# Antibody Fv edits against a transcriptional regulator

Target, a transcriptional regulator: MIEKASDATARSRWAPAPDQLPGDLTELTGPTQGTVVLPLHLAWSGLRAFDLGDEKLLLGMYRIVLLNGRREDYTCYLDAAQLIAHWPILRKMLGRGVRTVWEDRFAQLQPAAAA

Starting Fv (heavy chain H:, light chain L:, each numbered sequentially): VH: QVQLPESGPRLVKPSETLSLTCSVSGESVSNYHSIWTWIRQHPGKGLEWIGNINSRGRTIYSPSLKTRLTISIDTSKNQFYLRLNSATAADTAVYYCARYGSTGPDPTISDDGMDVWGQGTTVTVSS VL: DIVMTQSPLSLPVTPGEPASISCRSSQSLQVAKGISLLDWYLQKPGQSPQLLIYLMSNRASGVPDRFSGSGSGTYFTLKISRVEAEDVGVYYCMQTIPGSFTFGQGTKVEIK

In silico complex, binder last:
């Protein structure tokens, strides 16, 4: 009997429930430029400040918010256009649980849009 | 007003587990903006950070205590806890719980700092 | 681990005069231009610590404007422009880089 490599309880702690996502991506009205300092509850370890003019840092911040946040963090820190534009890269940086919750909810994030 | 009284046995024998409770009132421990913190202060010495726990139960521990330390949270009782195994006389201190962070309105500036502290409880580790 | 070193460790003061406490970190605490992850706390005699300054230079709610913080990536200063008798106690800096926190040793401020 193999141990569950992906403990469903542990994964559910990290992946948001579908009802925690925004109703529509246009609710995502976060900053698109400048430096953002994330609160500790989001940036639990590692880097806390992100210059959004640097794409690598923007991607890093988006990953952190998507992995550790909930609805009010998404609407506060993510921008709809930036999320859609960067999703082809971001989806490779997220676990399957987080990725599928977002892709199942929003057509703009699905593979045909990414092509 | 948020209040954070500490409680637990004031005398602990060497090798036993030091266990403390922080009872939170005026705010839910499940508030995900807040980080719940333990700090201690040895007699006549400065402050020493012990560890943090967030509303999801994720913990970060001081490296010096990490192997003996467990911090946990109980949302139904609105409490969080400190357990320090294998106590020694070196663990004699005043123990504080604190809230790190606040719910400030500006999302581009993090609200940082331990802005609410308990009154502290003295724990003596002695035979 | 990041080491925080305060100076001086003991600071006798005269009410009405300025006072200055320094704190040095073994690594940069700067995360953005003008933003460093450093707090200042005061523990008055017989009391729990209280937050004075966060993110290097922001005064916490209720803290008088005679307190100010400044610094660089590794060197930080807390200033009291005009010391009052109620300002006595032990002042601590604390670095807040995610992953672990570290206090300085403390600076005891007392009336001459």
């Amino acid at each position: 009997m193999i141990e569950k490599a992906s403990d469903a309880t542990a994964r559910s702690r990290w992946a948001p429930a579908p009802d925690q996502l925004p109703g529509d991506l246009t609710e995502l009205t976060g900053p698109t430029q400048g430096t953002v300092v994330l609160p500790l509850h989001l940036a639990w370890s590692g880097l806390r400040a992100f210059d959004l003019g640097d794409e690598k840092l923007l991607l890093g911040m988006y990953r952190i918010v998507l992995l550790n946040g909930r609805r009010e963090d998404y609407t506060c820190y993510l921008d709809a256009a930036q999320l859609i534009a960067h999703w082809p890269i971001l989806r490779k940086m997220l676990g399957r649980g987080v990725r599928t919750v977002w892709e199942d909810r929003f057509a703009q994030l699905q593979p045909a849009a990414a092509a | 007003q948020v209040q954070l009284p500490e409680s637990g046995p004031r005398l602990v024998k060497p090798s036993e587990t030091l266990s403390l409770t922080c009872s939170v009132s005026g705010e839910s421990v499940s508030n995900y903006h807040s980080i719940w913190t333990w700090i201690r202060q040895h007699p006549g010495k400065g402050l020493e950070w012990i560890g943090n726990i967030n509303s999801r139960g994720r913990t970060i521990y001081s490296p010096s205590l990490k192997t003996r330390l467990t911090i946990s949270i109980d949302t139904s009782k609105n409490q969080f806890y400190l357990r320090l195994n294998s106590a020694t006389a070196a663990d004699t201190a005043v123990y504080y719980c604190a809230r790190y962070g606040s719910t400030g309105p500006d999302p581009t500036i993090s609200d940082d700092g331990m802005d609410v502290w308990g009154q502290g409880t003295t724990v003596t580790v002695s035979s | 681990d990041i080491v925080m070193t305060q100076s001086p460790l003991s600071l006798p003061v005269t009410p009405g005069e300025p006072a200055s406490i320094s704190c040095r970190s073994s690594q940069s605490l700067q995360v953005a231009k003008g933003i460093s992850l450093l707090d200042w706390y005061l523990q008055k005699p017989g009391q729990s610590p209280q937050l004075l300054i966060y993110l290097m230079s922001n005064r916490a709610s209720g803290v008088p404007d005679r307190f100010s913080g400044s610094g660089s990536g590794t060197y930080f200063t807390l200033k009291i422009s005009r010391v009052e008798a109620e300002d006595v106690g032990v002042y601590y800096c604390m670095q807040t880089i995610p992953g672990s926190f570290t206090f300085g040793q403390g600076t005891k401020v007392e009336i001459k």

All structures and binding changes here were predicted, not measured.

## Trial 1: S to E at H:110

Changing S to E at position H:110 weakened the modelled interaction. This CDR-H3 serine had packed against target P39, where a longer, charged side chain may fit poorly. The variant could not be placed reliably, and the starting design remained the baseline.

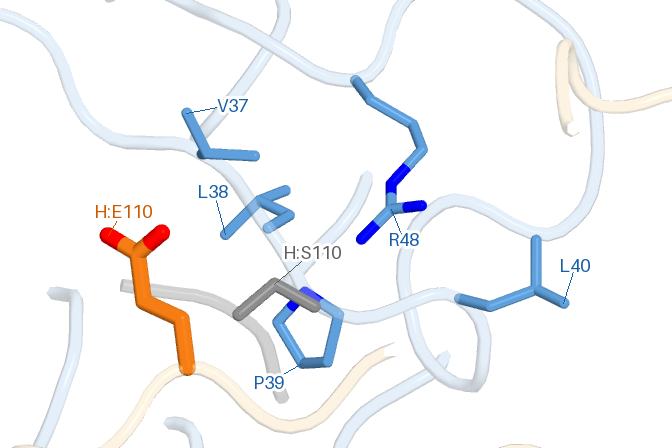
S to E at H:110 near target P39 and R48, overlaid on the earlier pose (old side chain gray, new orange, target blue). These views use one predicted model apiece and draw its polar contacts as dashes; a bond that most other predictions lack is treated as absent in the text.

## Trial 2: Y to E at H:32, R to S at H:58, S to I at H:110, V to A at L:31

These edits were expected to reduce affinity and were dropped. No dependable pose emerged. H:Y32 had hydrogen-bonded to target E72 and D73, which might repel a glutamate. The other original residues had touched target W14 and W44 (H:R58), P39 (H:S110) and A49 (L:V31), so the cause was unresolved.

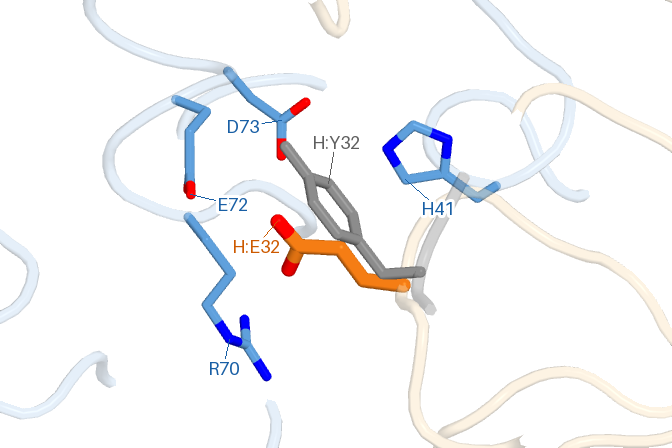
Y to E at H:32, with target H41, R70, E72 and D73.

## Trial 3: I to N at H:35, R to L at H:58, S to Q at H:110, L to V at L:37

By the model, this variant was far less likely to bind, and it was discarded. Its pose was uncertain. H:I35 had rested against target L40, H41 and W44, a largely nonpolar patch that probably suits asparagine poorly. Altered packing on target W44, P39 and R48 could also have contributed.

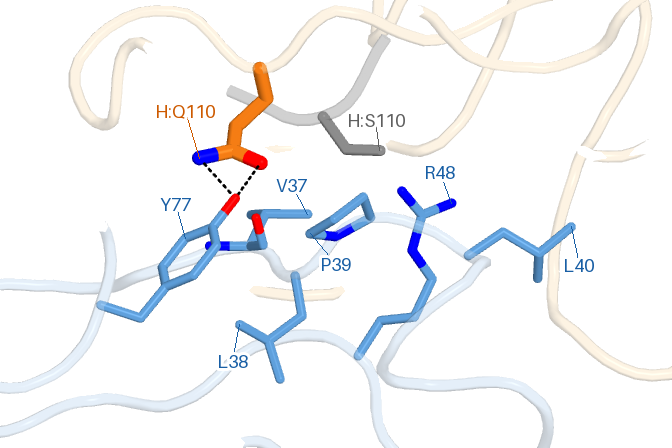
S to Q at H:110, with target V37, P39 and R48.

## Trial 4: F to D at L:101

With F changed to D at position L:101, the modelled interface deteriorated, and the baseline stood. The CDR-L3 phenylalanine had only grazed target L40, yet its replacement left no trustworthy pose. The ring may support the Fv's own packing.

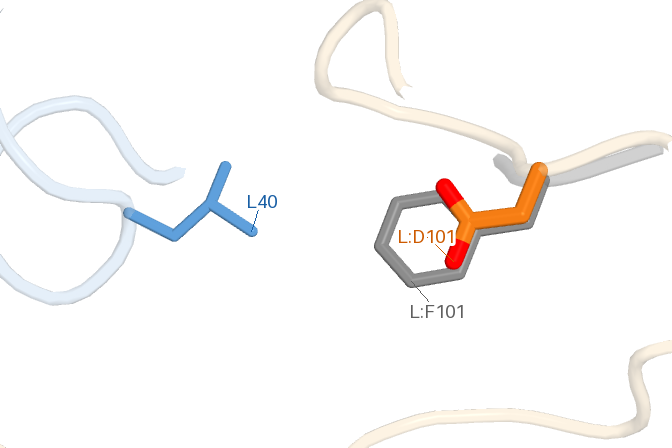
F to D at L:101, with target L40.

## Trial 5: G to I at H:104

Replacing G with I at position H:104 was expected to enhance affinity, and this became the baseline. Neither residue touched the target consistently. H:P107 gained packing on target P31, while H:R56 approached the like-charged target R70. Isoleucine may have helped indirectly by restricting CDR-H3.

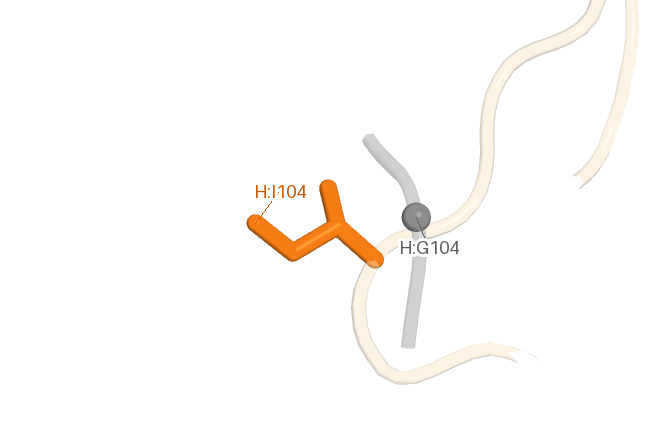
G to I at H:104, with the old binder overlaid on the new pose.

## Trial 6: H to L at H:33, T to V at H:108

This pair strengthened the modelled interaction and was carried forward. H:L33 packed on target H41 as the histidine had, and position H:108 still lacked steady contact. H:P105 gained packing on target D73 and H:S110 hydrogen-bonded to target Y77, which H:P107 left. The possible repulsion between H:R56 and target R70 disappeared. Neither edit could be credited alone.

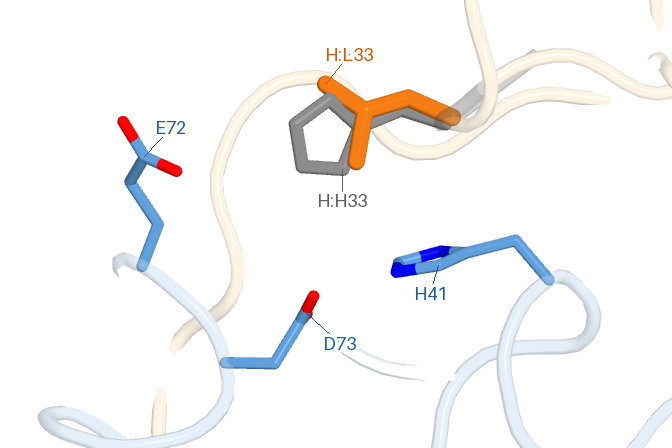
H to L at H:33, with target H41, E72 and D73.

## Trial 7: Y to W at H:32, L to Y at H:33, S to N at H:102, F to V at L:101

The result was expected to be a much weaker binder and was rejected. H:W32 traded the tyrosine's contacts with target H41 and D73 for N68 and G69, while H:R56 lost its hydrogen bond to N68. H:Y33 hydrogen-bonded to target E72, but the other new residues made no steady contact. Bulkier rings may have displaced CDR-H1.

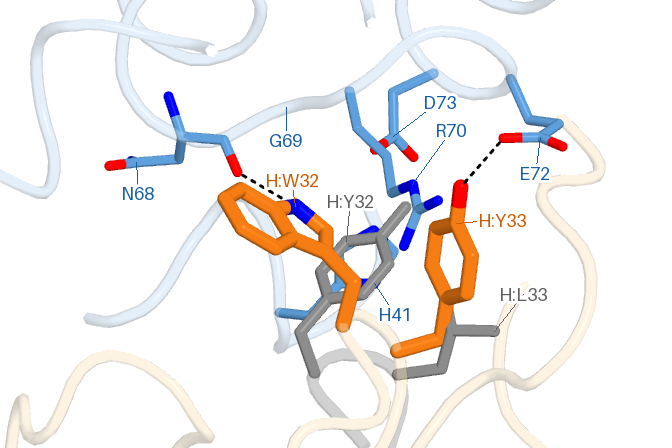
Y to W at H:32 and L to Y at H:33, with target H41, N68, E72 and D73.

## Trial 8: Y to Q at H:32, R to S at H:56, R to I at H:58

The modelled interface deteriorated sharply with these edits, so none was kept. They removed the ring lying on target H41, R70 and D73, the arginine hydrogen-bonding to N68, and the arginine against W44. Together these losses plausibly explained the lack of a reliable pose.

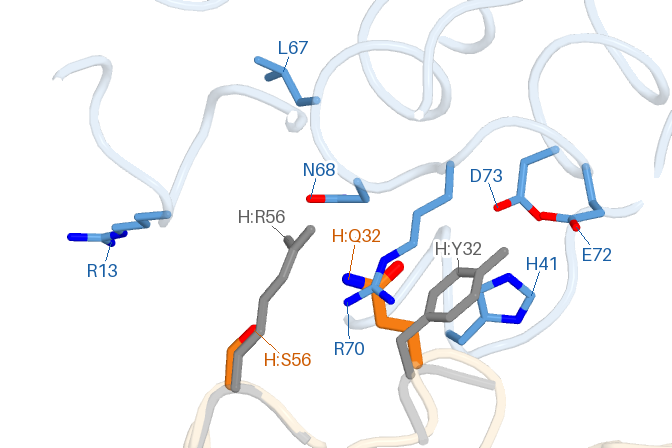
Y to Q at H:32 and R to S at H:56, overlaid on the earlier pose with target H41, N68 and D73.

## Trial 9: S to Y at H:55

Changing S to Y at position H:55 left predicted binding about level, and the baseline was retained. Unlike serine, this CDR-H2 tyrosine reached target W14, and H:R56 gained a hydrogen bond to the target L67 backbone. The added contacts brought no evident benefit.

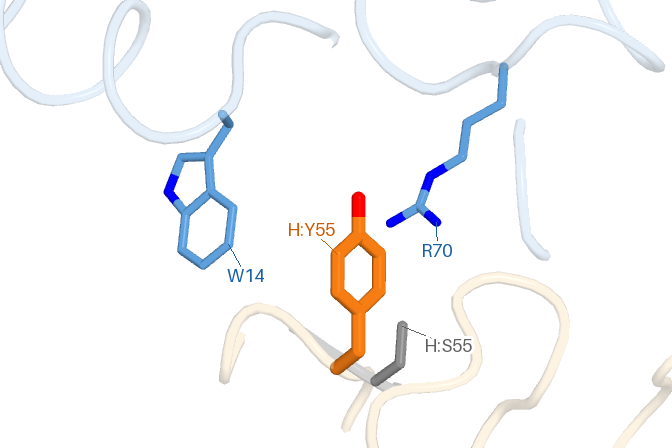
S to Y at H:55, with target W14 and R70.

## Trial 10: D to E at H:112

Expected affinity barely moved with D to E at position H:112, which was not adopted. Both acids formed a salt bridge with target R48, suggesting that either length served. A new salt bridge between H:R58 and target E3 gave no clear advantage.

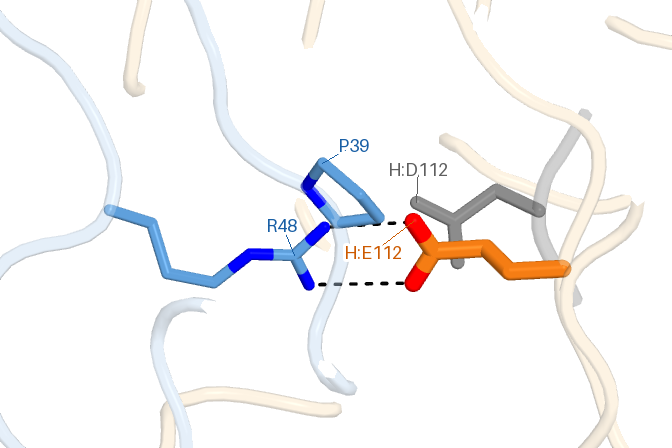
D to E at H:112, with target P39 and R48.

## Trial 11: D to Y at H:112, L to E at L:37

The modelled interaction became far weaker with this pair, and the baseline held. H:Y112 lost the salt bridge to target R48. L:E37, replacing a leucine packed on R48, formed one instead, as did H:D111. Packing on target Y77 and A49 was also lost, so relocating the charge apparently did not compensate.

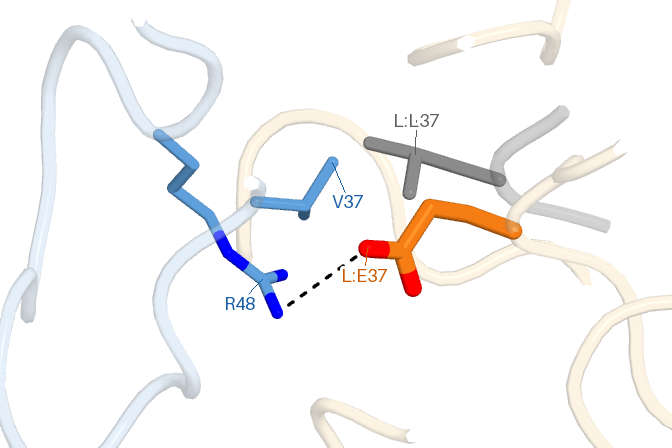
L to E at L:37, with target V37 and R48.

## Trial 12: N to M at H:54, A to M at L:32

These edits were expected to reduce affinity greatly and were abandoned. H:M54 still touched target W44, but H:I35 no longer did, and H:R56 lost its bond to target N68. L:M32 contacted target V37 rather than T35, and L:I35 left V37. The longer side chains may have crowded their neighbours.

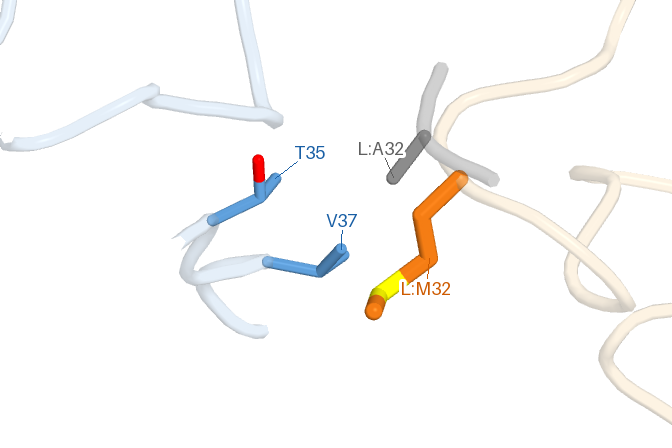
A to M at L:32, with target T35 and V37.

## Trial 13: S to Y at H:55, I to H at H:60, D to S at H:106, D to E at H:112

The modelled interface improved, making this combination the baseline. H:H60 kept the isoleucine's packing on target W44 and added hydrogen bonds to it. The H:S106 backbone hydrogen-bonded to target Y77, which the aspartate had only brushed. H:E112 retained target R48, while H:Y55 made only glancing contacts. Those last edits had each been neutral alone, suggesting that H:H60, H:S106 or the combination mattered.

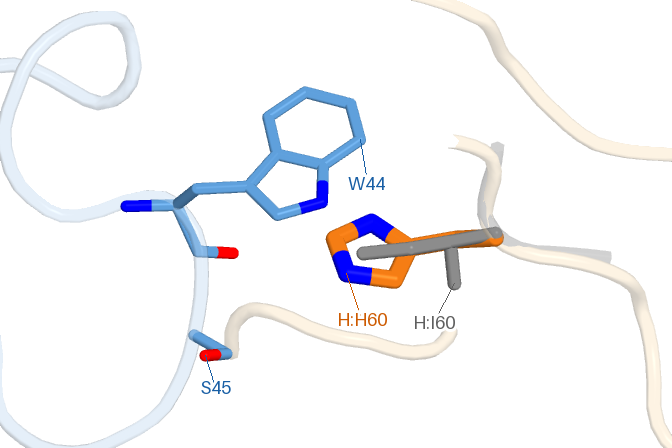
I to H at H:60, with target W44 and S45.

## Trial 14: P to I at H:105

With P changed to I at position H:105, the design was less likely to bind, by the model, and was set aside. Proline had packed on target E72, C76 and Y77; isoleucine made no steady contact. H:I109 gained packing, but H:E112 lost its salt bridge to target R48, suggesting that CDR-H3 had shifted.

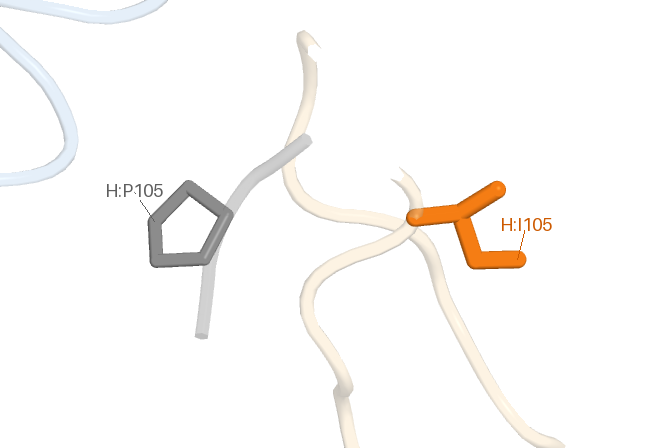
P to I at H:105, with the old binder overlaid on the new pose.

## Trial 15: P to I at H:105, D to S at H:111, M to I at H:114

This variant was expected to be a stronger binder and was kept. H:I105 again gave up the proline's packing, and the other positions had no steady contact before or after. However, H:I104 now packed on target D73, H:S102 and H:R56 hydrogen-bonded to the backbones of target H41 and W14 respectively, and the R48 salt bridge survived. One or both companion edits presumably let the loop accommodate H:I105.

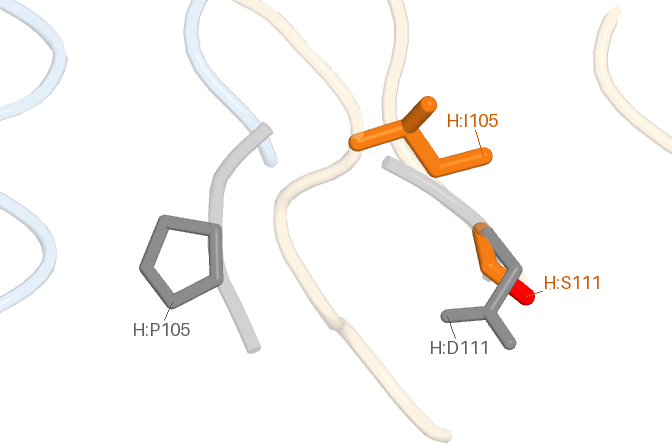
P to I at H:105 and D to S at H:111, with the old binder overlaid on the new pose.

## Final design and target preferences

The best design combined the edits of trials 5, 6, 13 and 15. It had a confidently modelled interface and was expected to be a far stronger binder than the start.

Final sequence: VH: QVQLPESGPRLVKPSETLSLTCSVSGESVSNYLSIWTWIRQHPGKGLEWIGNINYRGRTHYSPSLKTRLTISIDTSKNQFYLRLNSATAADTAVYYCARYGSTIISPVISSEGIDVWGQGTTVTVSS VL: DIVMTQSPLSLPVTPGEPASISCRSSQSLQVAKGISLLDWYLQKPGQSPQLLIYLMSNRASGVPDRFSGSGSGTYFTLKISRVEAEDVGVYYCMQTIPGSFTFGQGTKVEIK

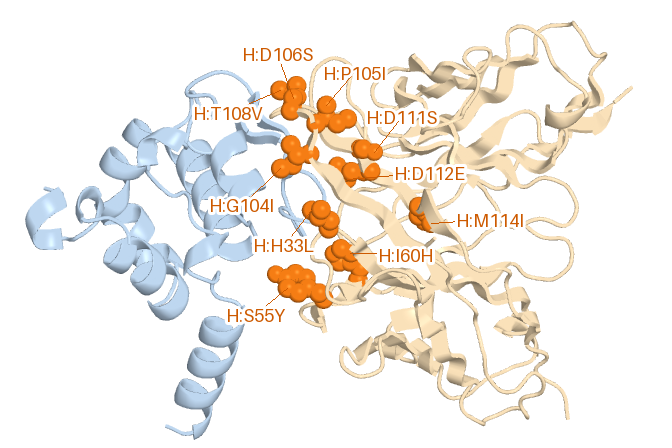
The final complex, with the target pale blue, the binder pale orange and changed side chains as orange spheres.

The predictions favored surrounding target L40, H41 and W44 with nonpolar or aromatic residues (H:L33, H:I35, H:Y100, L:P98), with H:N54, H:R58 and the hydrogen-bonding H:H60 against W44. They also favored tyrosine at H:32 for target D73, arginine at H:56 for N68, and small serine at H:110 beside P39. Target R48 suited an acid at H:112 and leucine at L:37, while C76 and Y77 accepted nonpolar H:I104 and H:P107.

The model argued against glutamate at H:110, aspartate at L:101, and isoleucine at H:105 without its companions. Replacing H:Y32, moving the H:112 charge to L:37, and placing methionines at H:54 and L:32 also looked unfavorable, though these were tested only in combinations.